The target is an AA9 family lytic polysaccharide monooxygenase from the fungus Venturia, one of the copper enzymes that cut tough polysaccharides by oxidation. The site poses a problem of mixed charge: acidic residues lie close to lysines, with a few greasy and aromatic side chains between them. An antibody has to answer each charge with its opposite and still find something to pack against. The structures and the changes in binding I describe both came out of a structure prediction model, and nothing here was measured.

The target sequence: MRGARLLAVAVGLLFHGAQSHYRFHQLVINDNKEDKHQYVRPSTNLNFPIITAVTAGGKVTWNADVKVYHQGPVAIYMTKVDNATAADGSTKWFKIKEIGPSFSSKGGDWKEAMQDDFEVQIPKCIPAGEYLMRIEQIAIHVPGIPPQFHVACAQLGVFGIGKELPPDSHLVKIPEVHSKGHEGFTVNIFQNFRSYRMPGPPVWSC

The starting antibody, heavy-chain then light-chain variable domain: VH: QVQLQQSGAELVRPGTSVKISCKASGYTSTKYKMGWVKQRPGHGLEWIGDIRLYAGLTNYNEKFKGKATLTADTSSSTAYMQLSSLTSEDSAVYFCATTEGWDQYWGQGTTLTVSS VL: DIQMTQSSSSFSVSLGDRTTITCKASEDVFILLAWFQQKPGNAPRLLISGVSTLETGVPSRFSGSGSGKDYTLSITSLQTEDVATYYCQQDLGPVSTFGGGTKLEIK

The two are predicted to dock like this:
């Protein structure tokens, strides 16, 4: 089972690598418009030397270089860390926003996610400290192959007086939360698509 | 529903500047993107650029860099386009348009006439 | 920039007939394609977004289709109020572009 599937995954990766894809390349601090280009790690595996100051309850906006154009869910996560410039993302994450499909008589689609701006509010109740923020879009537009993950990570210094973090029910490890068998990754969106179960934990709010 | 109201027609001399406004009403979010479109007779529709009101991000068609400057005032929900160094080729109807998802709302247009 | 081409600048068609208007993109625009109707003296009116989704209040005689680089607006049972210029638009970004327009006239 593993060898033949590995060859299929390798073929899928080659196909994936031949296509242009959107990237979440900027984070904008809505209250500080002058510094629009510096807050995103070069990749999720490479740390950045700068921590972005934000206020708990403040708004930030992820920008993609072009609009998201593949069907699939969007989610934004945060995790509290000791040192955002050194953190490897192994701490537990909580979801603060998600975009699921809209359904009509014609079926479902991610019309709401077909944009290049993704605004989210920092939970106002969280403690001051250092955090990572992750945006992910999971492209499921090709049934029968593994989903494509479009992800980015930002390093935040949160200011505020909050003292609340999510309960265990809302905390997950990434990538472990995304099992390859989850129905949200295997659904055929072109065939009787009438409901969708969002991957990951429920959205946590104060 | 969203309504976009543009400033009135302008008659100006070549070499001057003009500022066209577009005020949004019925829109409760500070997050929206305002685009600007030029239409000359016989030339169809040309996208000039857009501005994200709350973030101040601008994006320009290269053809209009140096010609158009987009700004916004979030307190009044008003977007502005300044056109500089006007020539007869700038005579056109100019539209503002905003999007929310795939929905688009258009202003009524502002006629600019550049006449010596 | 992605170029949008509407090969016909005008059509003359009879009332009640079916007509199609085509739009070709220089690159794949995926589903980020819209159709607009414009009558003289008015702003463009959005008819169809996402290739095939009719906007509220648009008659069902309008439909859109296509994929990749090739897109079509269809009007069945043509009415007198359908006399207008029709534009396609790609909005993939960062630069949005319009087709040159197709003027529809009644014989």
């Amino acid at each position: 089972m593993r060898g033949a599937r590995l060859l299929a995954v390798a073929v899928g990766l080659l196909f994936h690598g031949a296509q242009s894809h959107y990237r979440f390349h900027q984070l904008v601090i809505n209250d500080n418009k002058e510094d629009k280009h510096q807050y995103v790690r070069p990749s999720t595996n490479l740390n950045f030397p700068i921590i972005t100051a934000v206020t708990a309850g403040g708004k930030v906006t992820w920008n993609a270089d072009v609009k998201v154009y593949h069907q699939g869910p969007v989610a934004i996560y945060m995790t509290k860390v000791d040192n955002a410039t050194a953190a490897d993302g192994s701490t537990k994450w909580f979801k603060i926003k998600e975009i699921g499909p809209s359904f009509s008589s014609k079926g479902g689609d991610w019309k709401e996610a077909m944009q290049d701006d993704f605004e989210v509010q920092i939970p106002k109740c969280i403690p001051a400290g250092e955090y990572l923020m992750r945006i992910e879009q999971i492209a499921i537009h090709v049934p029968g192959i593994p989903p494509q993950f479009h992800v980015a990570c930002a390093q935040l210094g949160v200011f505020g007086i909050g003292k609340e973090l999510p309960p265990d029910s809302h905390l997950v490890k990434i990538p472990e939360v995304h099992s390859k068998g989850h129905e949200g990754f295997t659904v055929n969106i072109f065939q009787n698509f009438r409901s969708y179960r969002m991957p990951g934990p429920p959205v946590w709010s104060c | 529903q969203v309504q976009l109201q543009q400033s009135g027609a302008e008659l100006v001399r070549p070499g001057t500047s003009v500022k066209i406004s577009c005020k949004a009403s019925g829109y409760t979010s500070t997050k929206y993107k305002m685009g600007w479109v030029k239409q000359r007779p016989g030339h169809g529709l040309e996208w000039i650029g857009d501005i994200r009101l709350y973030a101040g991000l601008t994006n320009y068609n290269e053809k209009f860099k140096g010609k158009a400057t987009l700004t916004a005032d979030t307190s009044s929900s008003t977007a502005y386009m300044q056109l500089s160094s006007l020539t007869s080729e700038d005579s056109a109807v100019y539209f503002c348009a905003t999007t929310e998802g795939w929905d688009q709302y258009w202003g009524q247009g502002t006629t600019l006439t550049v006449s010596s | 920039d992605i170029q949008m081409t509407q090969s016909s600048s005008s059509f003359s068609v009879s009332l009640g007939d079916r007509t199609t208007i085509t739009c070709k993109a220089s690159e794949d625009v995926f589903i980020l394609l819209a159709w607009f109707q414009q009558k003289p003296g008015n702003a463009p009116r959005l008819l169809i977004s996402g290739v095939s989704t009719l906007e509220t209040g648009v008659p069902s005689r309008f439909s859109g289709s296509g994929s990749g680089k090739d897109y079509t607006l269809s009007i069945t049972s043509l009415q007198t109020e359908d006399v207008a210029t029709y534009y396609c638009q790609q909005d993939l970004g960062p630069v949005s572009t319009f087709g040159g327009g197709t003027k529809l006239e009644i014989k």

Residues are numbered sequentially along each chain as shown. In the starting model, heavy-chain Lys33 and Arg52 formed salt bridges with target Asp116, and Arg52 also reached Asp117. Heavy-chain Tyr54 packed on Thr61. Across the site, light-chain Asp91 paired with target Lys67, while light-chain Leu92 packed on Val66 and Tyr69.

**Heavy-chain Tyr32Arg**

The first substitution was heavy-chain Tyr32Arg, in the first heavy-chain loop. Tyr32 had no steady contact with the target. This variant was predicted to bind the target far more tightly, and it became the running best. Oddly, Arg32 made no steady contact either. The new contacts belonged to heavy-chain Tyr54, which gained a backbone-to-backbone hydrogen bond with target Asp31 and a hydrogen bond to Asp117. The contacts don't fully explain so large a gain, though a positive charge near an acidic patch may have helped.

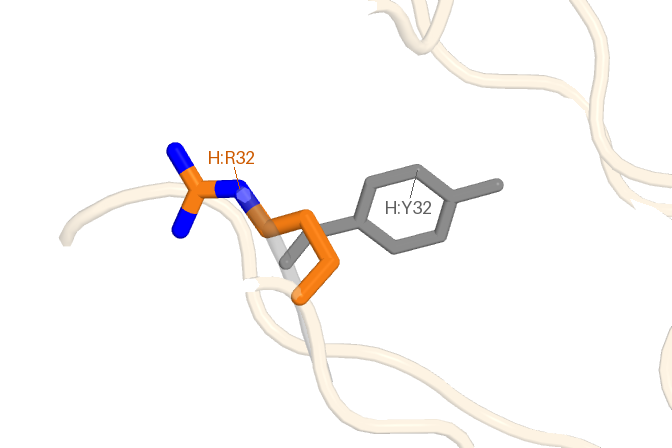
Heavy-chain Tyr32Arg, with the old side chain in gray and the new one in orange; no target residue, which would be blue, lies close enough to be drawn. Dashes in these pictures mark polar contacts in a single prediction; only those that persist from model to model count as bonds in the text.

**Heavy-chain Lys31Phe and Lys33Tyr, light-chain Phe30Arg**

Next came three substitutions together. Heavy-chain Lys31 only grazed target Gln115. Heavy-chain Lys33 held a salt bridge with Asp116, although it also sat near the like-charged Lys67. Light-chain Phe30, in the first light-chain loop, packed on Tyr69. Predicted affinity decreased greatly relative to the running best, which stayed in place. The model gave no reliable placement for this variant, so there were no new contacts to read. Losing the Lys33 charge opposite Asp116 is a plausible cause, but the three changes can't be separated.

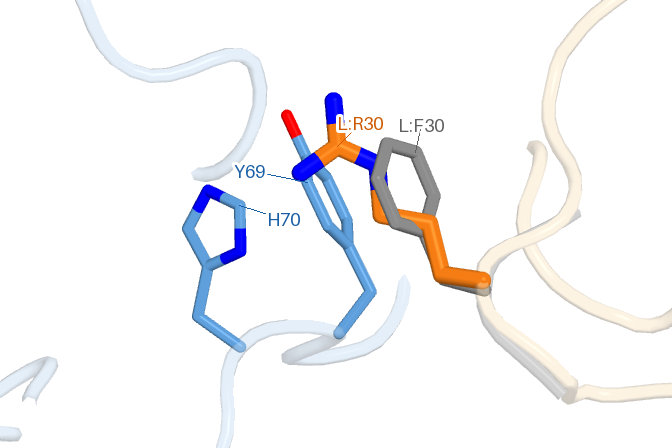
Light-chain Phe30Arg near target Tyr69 and His70, with the variant laid onto the earlier design's pose.

**Heavy-chain Lys31Gly and Tyr54Trp, light-chain Asp91Ser**

Here heavy-chain Lys31, still only grazing Gln115, became Gly. Heavy-chain Tyr54, in the second heavy-chain loop, became Trp; it had packed on Val28, Asn30, Thr61 and Asp117 and made hydrogen bonds with Asp31 and Asp117. Light-chain Asp91, which paired with Lys67 through both a salt bridge and a backbone hydrogen bond, became Ser. The variant was annotated as affinity-lowering by prediction, and the running best was kept. The pose shifted. Trp54 still packed on Val28, Asn30 and Thr61 but lost both hydrogen bonds, Ser91 just brushed Lys67, and light-chain Leu92 lost its backbone pairing with Lys67. Lost polar and charged contacts probably contributed, in shares we can't assign.

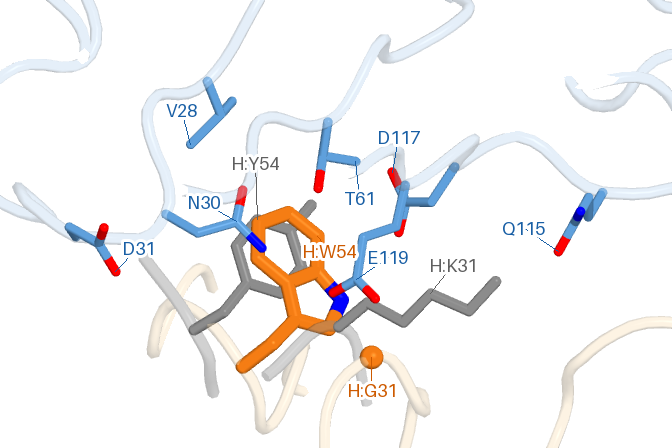
Heavy-chain Tyr54Trp and Lys31Gly beside target Val28, Asn30, Asp31, Thr61, Gln115, Asp117 and Glu119.

**Heavy-chain Tyr54Arg, light-chain Leu32Ser and Leu92Met**

Heavy-chain Tyr54 was replaced again, this time by Arg. Alongside it, light-chain Leu32, which packed on Lys67, became Ser, and light-chain Leu92, which paired backbone-to-backbone with Lys67 and packed on Tyr69, became Met. This variant was predicted to bind the target far more loosely, so the running best did not change. Once more no dependable pose emerged. Arg54 gave up an aromatic ring that had packed on several target residues, which may have mattered, but the trio hides which substitution did the damage.

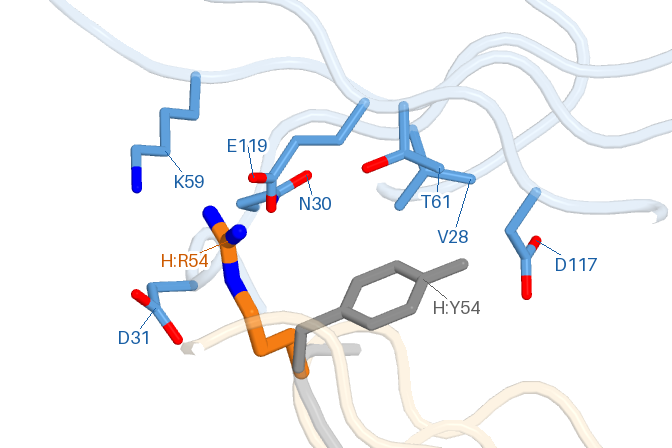
Heavy-chain Tyr54Arg near target Val28, Asn30, Asp31, Lys59, Thr61, Asp117 and Glu119, with the variant laid onto the earlier design's pose.

**Light-chain Leu92Tyr**

This was a single substitution. Light-chain Leu92, in the third light-chain loop, had the same two contacts as before: backbone pairing with Lys67 and packing on Tyr69. Predicted affinity decreased sharply relative to the running best, which was retained. The model could not settle on a pose. With only one change, the loss does belong to this position, and the likeliest reason is size: Tyr is bulkier than Leu.

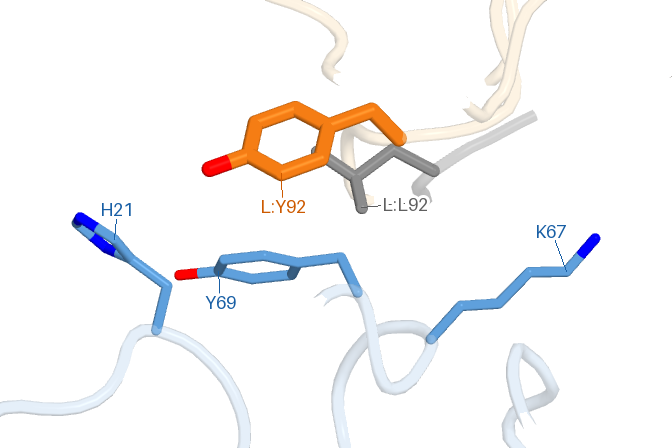
Light-chain Leu92Tyr near target His21, Lys67 and Tyr69, with the variant laid onto the earlier design's pose.

**Heavy-chain Gly101Tyr, light-chain Phe30Tyr and Leu32Ile**

Heavy-chain Gly101, in the third heavy-chain loop, had no steady contact. Light-chain Phe30 packed on Tyr69, and light-chain Leu32 on Lys67. The variant was annotated as affinity-enhancing by prediction, a clear gain, and all three substitutions were carried forward. Tyr101 now packed on Met114, Tyr30 kept its place on Tyr69, and Ile32 turned to Tyr69 and Met114. Added nonpolar contact around Met114 may explain the gain, though no single substitution can claim it.

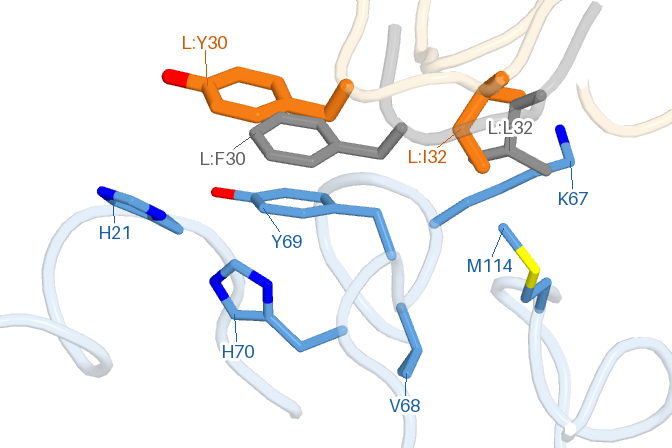
Light-chain Leu32Ile and Phe30Tyr beside target His21, Lys67, Val68, Tyr69, His70 and Met114.

**Heavy-chain Ser29Tyr, light-chain Thr53Ile, Asp91Gly and Gly93Glu**

Four substitutions followed. Heavy-chain Ser29 had no steady contact, light-chain Thr53 skimmed Lys111, and light-chain Gly93 skimmed Asp65 and Val66. Light-chain Asp91 held its salt bridge and backbone hydrogen bond to Lys67. This variant was predicted to bind the target much more loosely, and the running best stood. It had no trustworthy pose. Gly91 can't offer the negative charge that Lys67 had been meeting, and Glu93 brought a negative charge close to Asp65; either could have hurt.

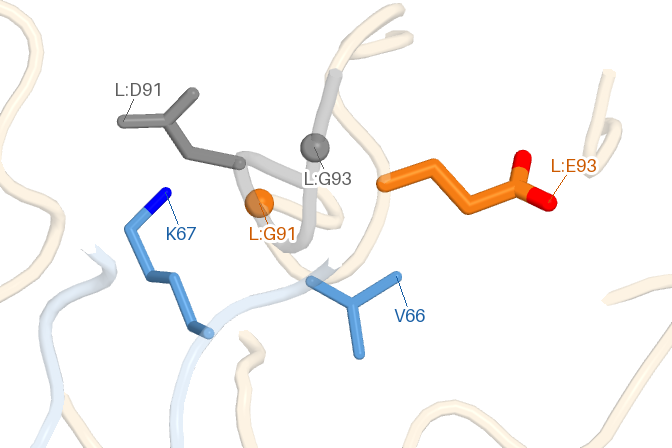
Light-chain Asp91Gly and Gly93Glu near target Val66 and Lys67.

**Heavy-chain Glu100Arg and Trp102Tyr, light-chain Ile31Asn and Val95Thr**

Heavy-chain Glu100 lightly touched Gln115, and its neighbor Trp102 packed on Lys111 and Glu112. Light-chain Ile31 packed on Met114, while light-chain Val95 touched nothing steadily. Predicted affinity increased relative to the running best, and the four substitutions were kept. Arg100 now lightly touched Asp117 as well as Gln115, Tyr102 still packed on Lys111, and Asn31 had let go of Met114. Heavy-chain Tyr54 gained a hydrogen bond to Asn63. Exchanging a negative charge for a positive one near Asp117 is a reasonable explanation, but not an isolated one.

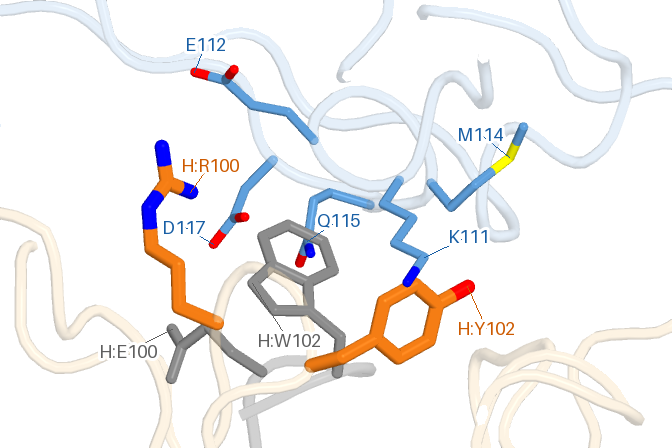
Heavy-chain Trp102Tyr and Glu100Arg beside target Lys111, Glu112, Met114, Gln115 and Asp117.

**Heavy-chain Tyr101Asp and Tyr102Ile, light-chain Ser52Tyr and Pro94Tyr**

Both heavy-chain tyrosines were replaced here. Tyr101 by now only skimmed Gln115, and Tyr102 packed on Lys111. Light-chain Ser52 grazed Lys106, and light-chain Pro94 grazed Asp65 and Val66. The variant was annotated as strongly affinity-lowering by prediction, leaving the running best as it was. Tyr94 did gain a hydrogen bond to His25 and packing on Asp65. Asp101, however, had no steady contact, and Ile102 merely grazed Glu112. Loss of the aromatic packing on Lys111 may have outweighed the light-chain gains.

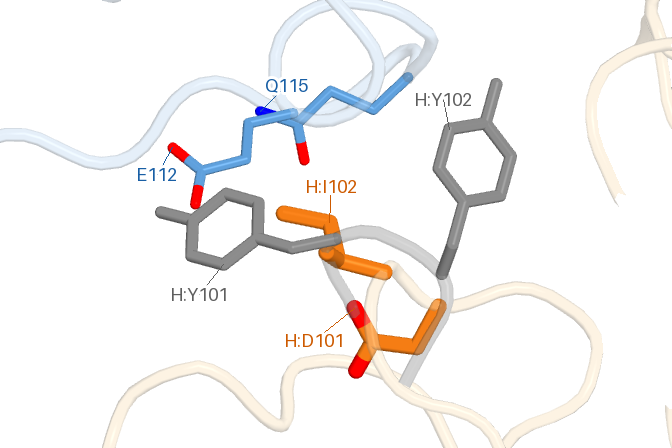
Heavy-chain Tyr101Asp and Tyr102Ile near target Glu112 and Gln115, with the old binder laid onto the new pose.

**Heavy-chain Lys31Ile, light-chain Tyr30Arg and Glu55Gln**

Heavy-chain Lys31 and light-chain Glu55 had no steady contacts, while light-chain Tyr30 packed on Ser20 and Tyr69. This variant was predicted to bind the target more tightly, and it became the running best. Arg30 still packed on Tyr69. The larger changes came elsewhere: heavy-chain Arg32 now made a hydrogen bond to Thr61 and a salt bridge with Glu119, and heavy-chain Tyr102 made a hydrogen bond to Asp109. Those contacts fit the gain, but how the three substitutions brought them about isn't clear.

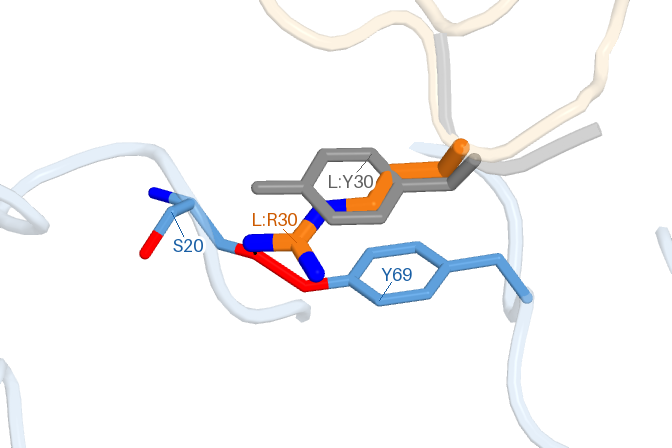
Light-chain Tyr30Arg beside target Ser20 and Tyr69.

**Light-chain Asp91Ile**

Light-chain Asp91 was now changed alone, from its salt bridge and backbone hydrogen bond with Lys67. Predicted affinity decreased relative to the running best, a plain loss, and Asp91 was retained. Ile91 kept the backbone hydrogen bond but not the salt bridge, since its side chain carries no charge. Heavy-chain Arg32 and Tyr102 also lost their hydrogen bonds to Thr61 and Asp109. The missing negative charge opposite Lys67 is the likeliest root of the loss.

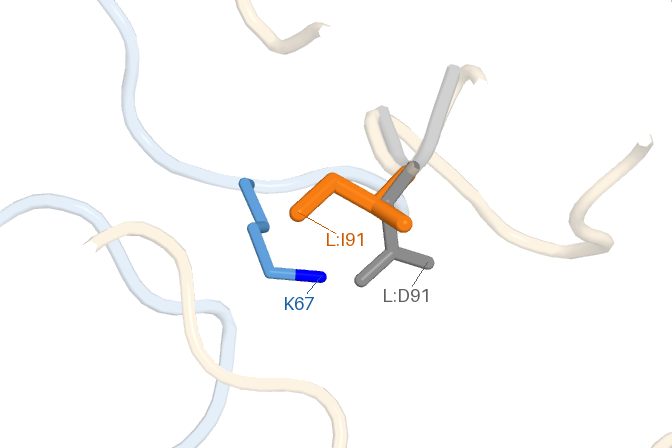
Light-chain Asp91Ile beside target Lys67.

**Heavy-chain Ala55Arg and Leu57Ile, light-chain Leu92Ile**

Heavy-chain Ala55 lightly touched Val28, and heavy-chain Leu57 lightly touched Gln26, Val28 and Asn63. Light-chain Leu92 packed on Val66 and Tyr69 and paired with the Lys67 backbone. The variant was annotated as strongly affinity-lowering by prediction, and the running best held. Arg55 packed on Val28 and made a hydrogen bond to the backbone of Asp35, and Ile57 packed on Val28. Yet neighboring Tyr54 lost its backbone pairing with Asp31 and its packing on Asp117, and Ile92 lost Val66. The bulk of Arg55 may have disturbed Tyr54, though the other two changes cloud the matter.

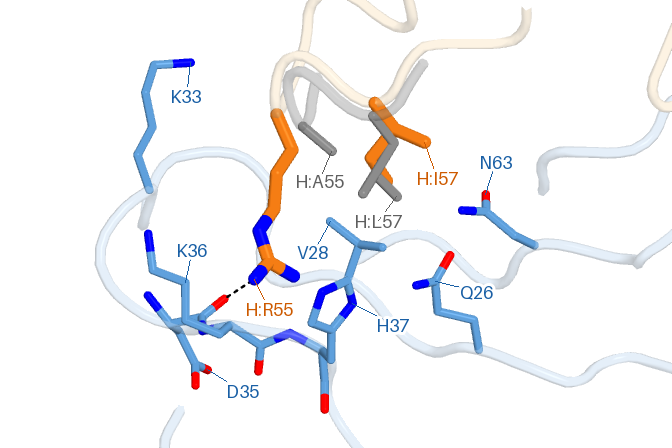
Heavy-chain Ala55Arg and Leu57Ile beside target Gln26, Val28, Lys33, Asp35, Lys36, His37 and Asn63.

**Heavy-chain Arg32Leu and Tyr102Arg, light-chain Gly93Ser**

Heavy-chain Arg32 now held salt bridges with Asp117 and Glu119 and a hydrogen bond to Thr61. Heavy-chain Tyr102 packed on Lys111 and made a hydrogen bond to Asp109, and light-chain Gly93 grazed Asp65 and Val66. This variant was predicted to bind the target far more loosely, so nothing was carried forward. Leu32 only packed on Glu119, and Arg102 sat against the like-charged Lys111. Ser93 gained a hydrogen bond to Asp116, and heavy-chain Arg52 recovered a salt bridge with Asp117. The misplaced charges at 32 and 102 probably cost more than that, in unknown proportion.

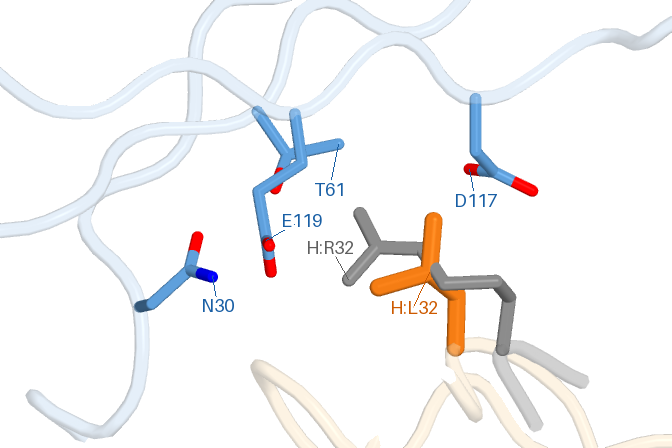
Heavy-chain Arg32Leu beside target Asn30, Thr61, Asp117 and Glu119.

**Heavy-chain Tyr54Lys**

Last came heavy-chain Tyr54 on its own. It packed on Val28, Asn30, Thr61 and Asp117, paired with the Asp31 backbone and made a hydrogen bond to Asn63. Predicted affinity decreased greatly relative to the running best. Lys54 formed a salt bridge with Glu119 but sat near the like-charged Lys59, and heavy-chain Arg32 lost its own contacts with Glu119 and Thr61. One new salt bridge apparently didn't repay the loss of the aromatic ring.

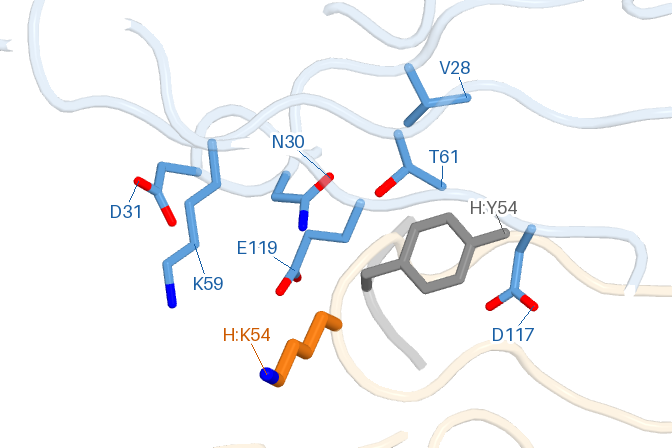
Heavy-chain Tyr54Lys beside target Val28, Asn30, Asp31, Lys59, Thr61, Asp117 and Glu119.

**What this target wants**

The overall best was therefore the variant that introduced heavy-chain Lys31Ile with light-chain Tyr30Arg and Glu55Gln, built on the earlier gains. It was predicted to bind far more tightly than the starting antibody.

Its sequence, heavy-chain then light-chain: VH: QVQLQQSGAELVRPGTSVKISCKASGYTSTIRKMGWVKQRPGHGLEWIGDIRLYAGLTNYNEKFKGKATLTADTSSSTAYMQLSSLTSEDSAVYFCATTRYYDQYWGQGTTLTVSS VL: DIQMTQSSSSFSVSLGDRTTITCKASEDVRNILAWFQQKPGNAPRLLISGVSTLQTGVPSRFSGSGSGKDYTLSITSLQTEDVATYYCQQDLGPTSTFGGGTKLEIK

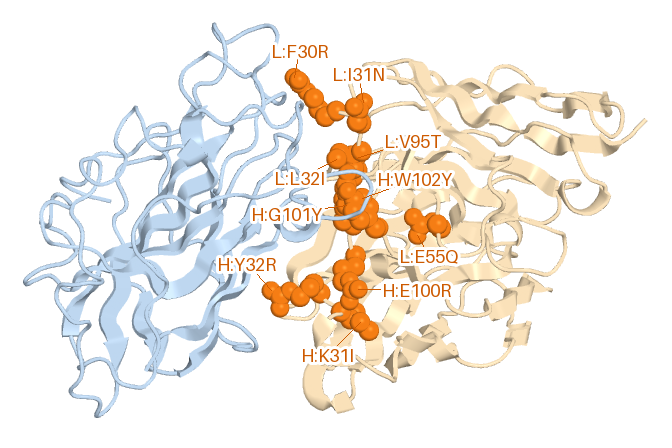
The whole final complex, with the target in pale blue, the binder in pale orange, and the side chains that differ from the start as orange spheres.

The predictions favored positive charge facing the target's acids. Heavy-chain Arg32 met Asp117 and Glu119, while Lys33 and Arg52 met Asp116; Arg52 was never varied, and Lys33 was varied only in company. Heavy-chain position 54 favored Tyr. Lys failed there alone, and Trp and Arg fell short in combinations.

On the light chain, position 91 favored a negative charge opposite Lys67: Ile was worse alone, and variants with Ser or Gly also lost ground. Position 92 favored Leu, since Tyr failed alone and Met and Ile appeared only in losing combinations. Position 30 was more forgiving: Phe, Tyr and Arg all packed on Tyr69, and Arg appeared in both a losing and a winning variant.

Tyr at heavy-chain 101 and 102 looked favorable near Lys111, though neither was tested alone. What the predictions advise against is a positive charge beside Lys111 or Lys59, extra bulk at light-chain 92, and trading away heavy-chain Tyr54 for a single new salt bridge.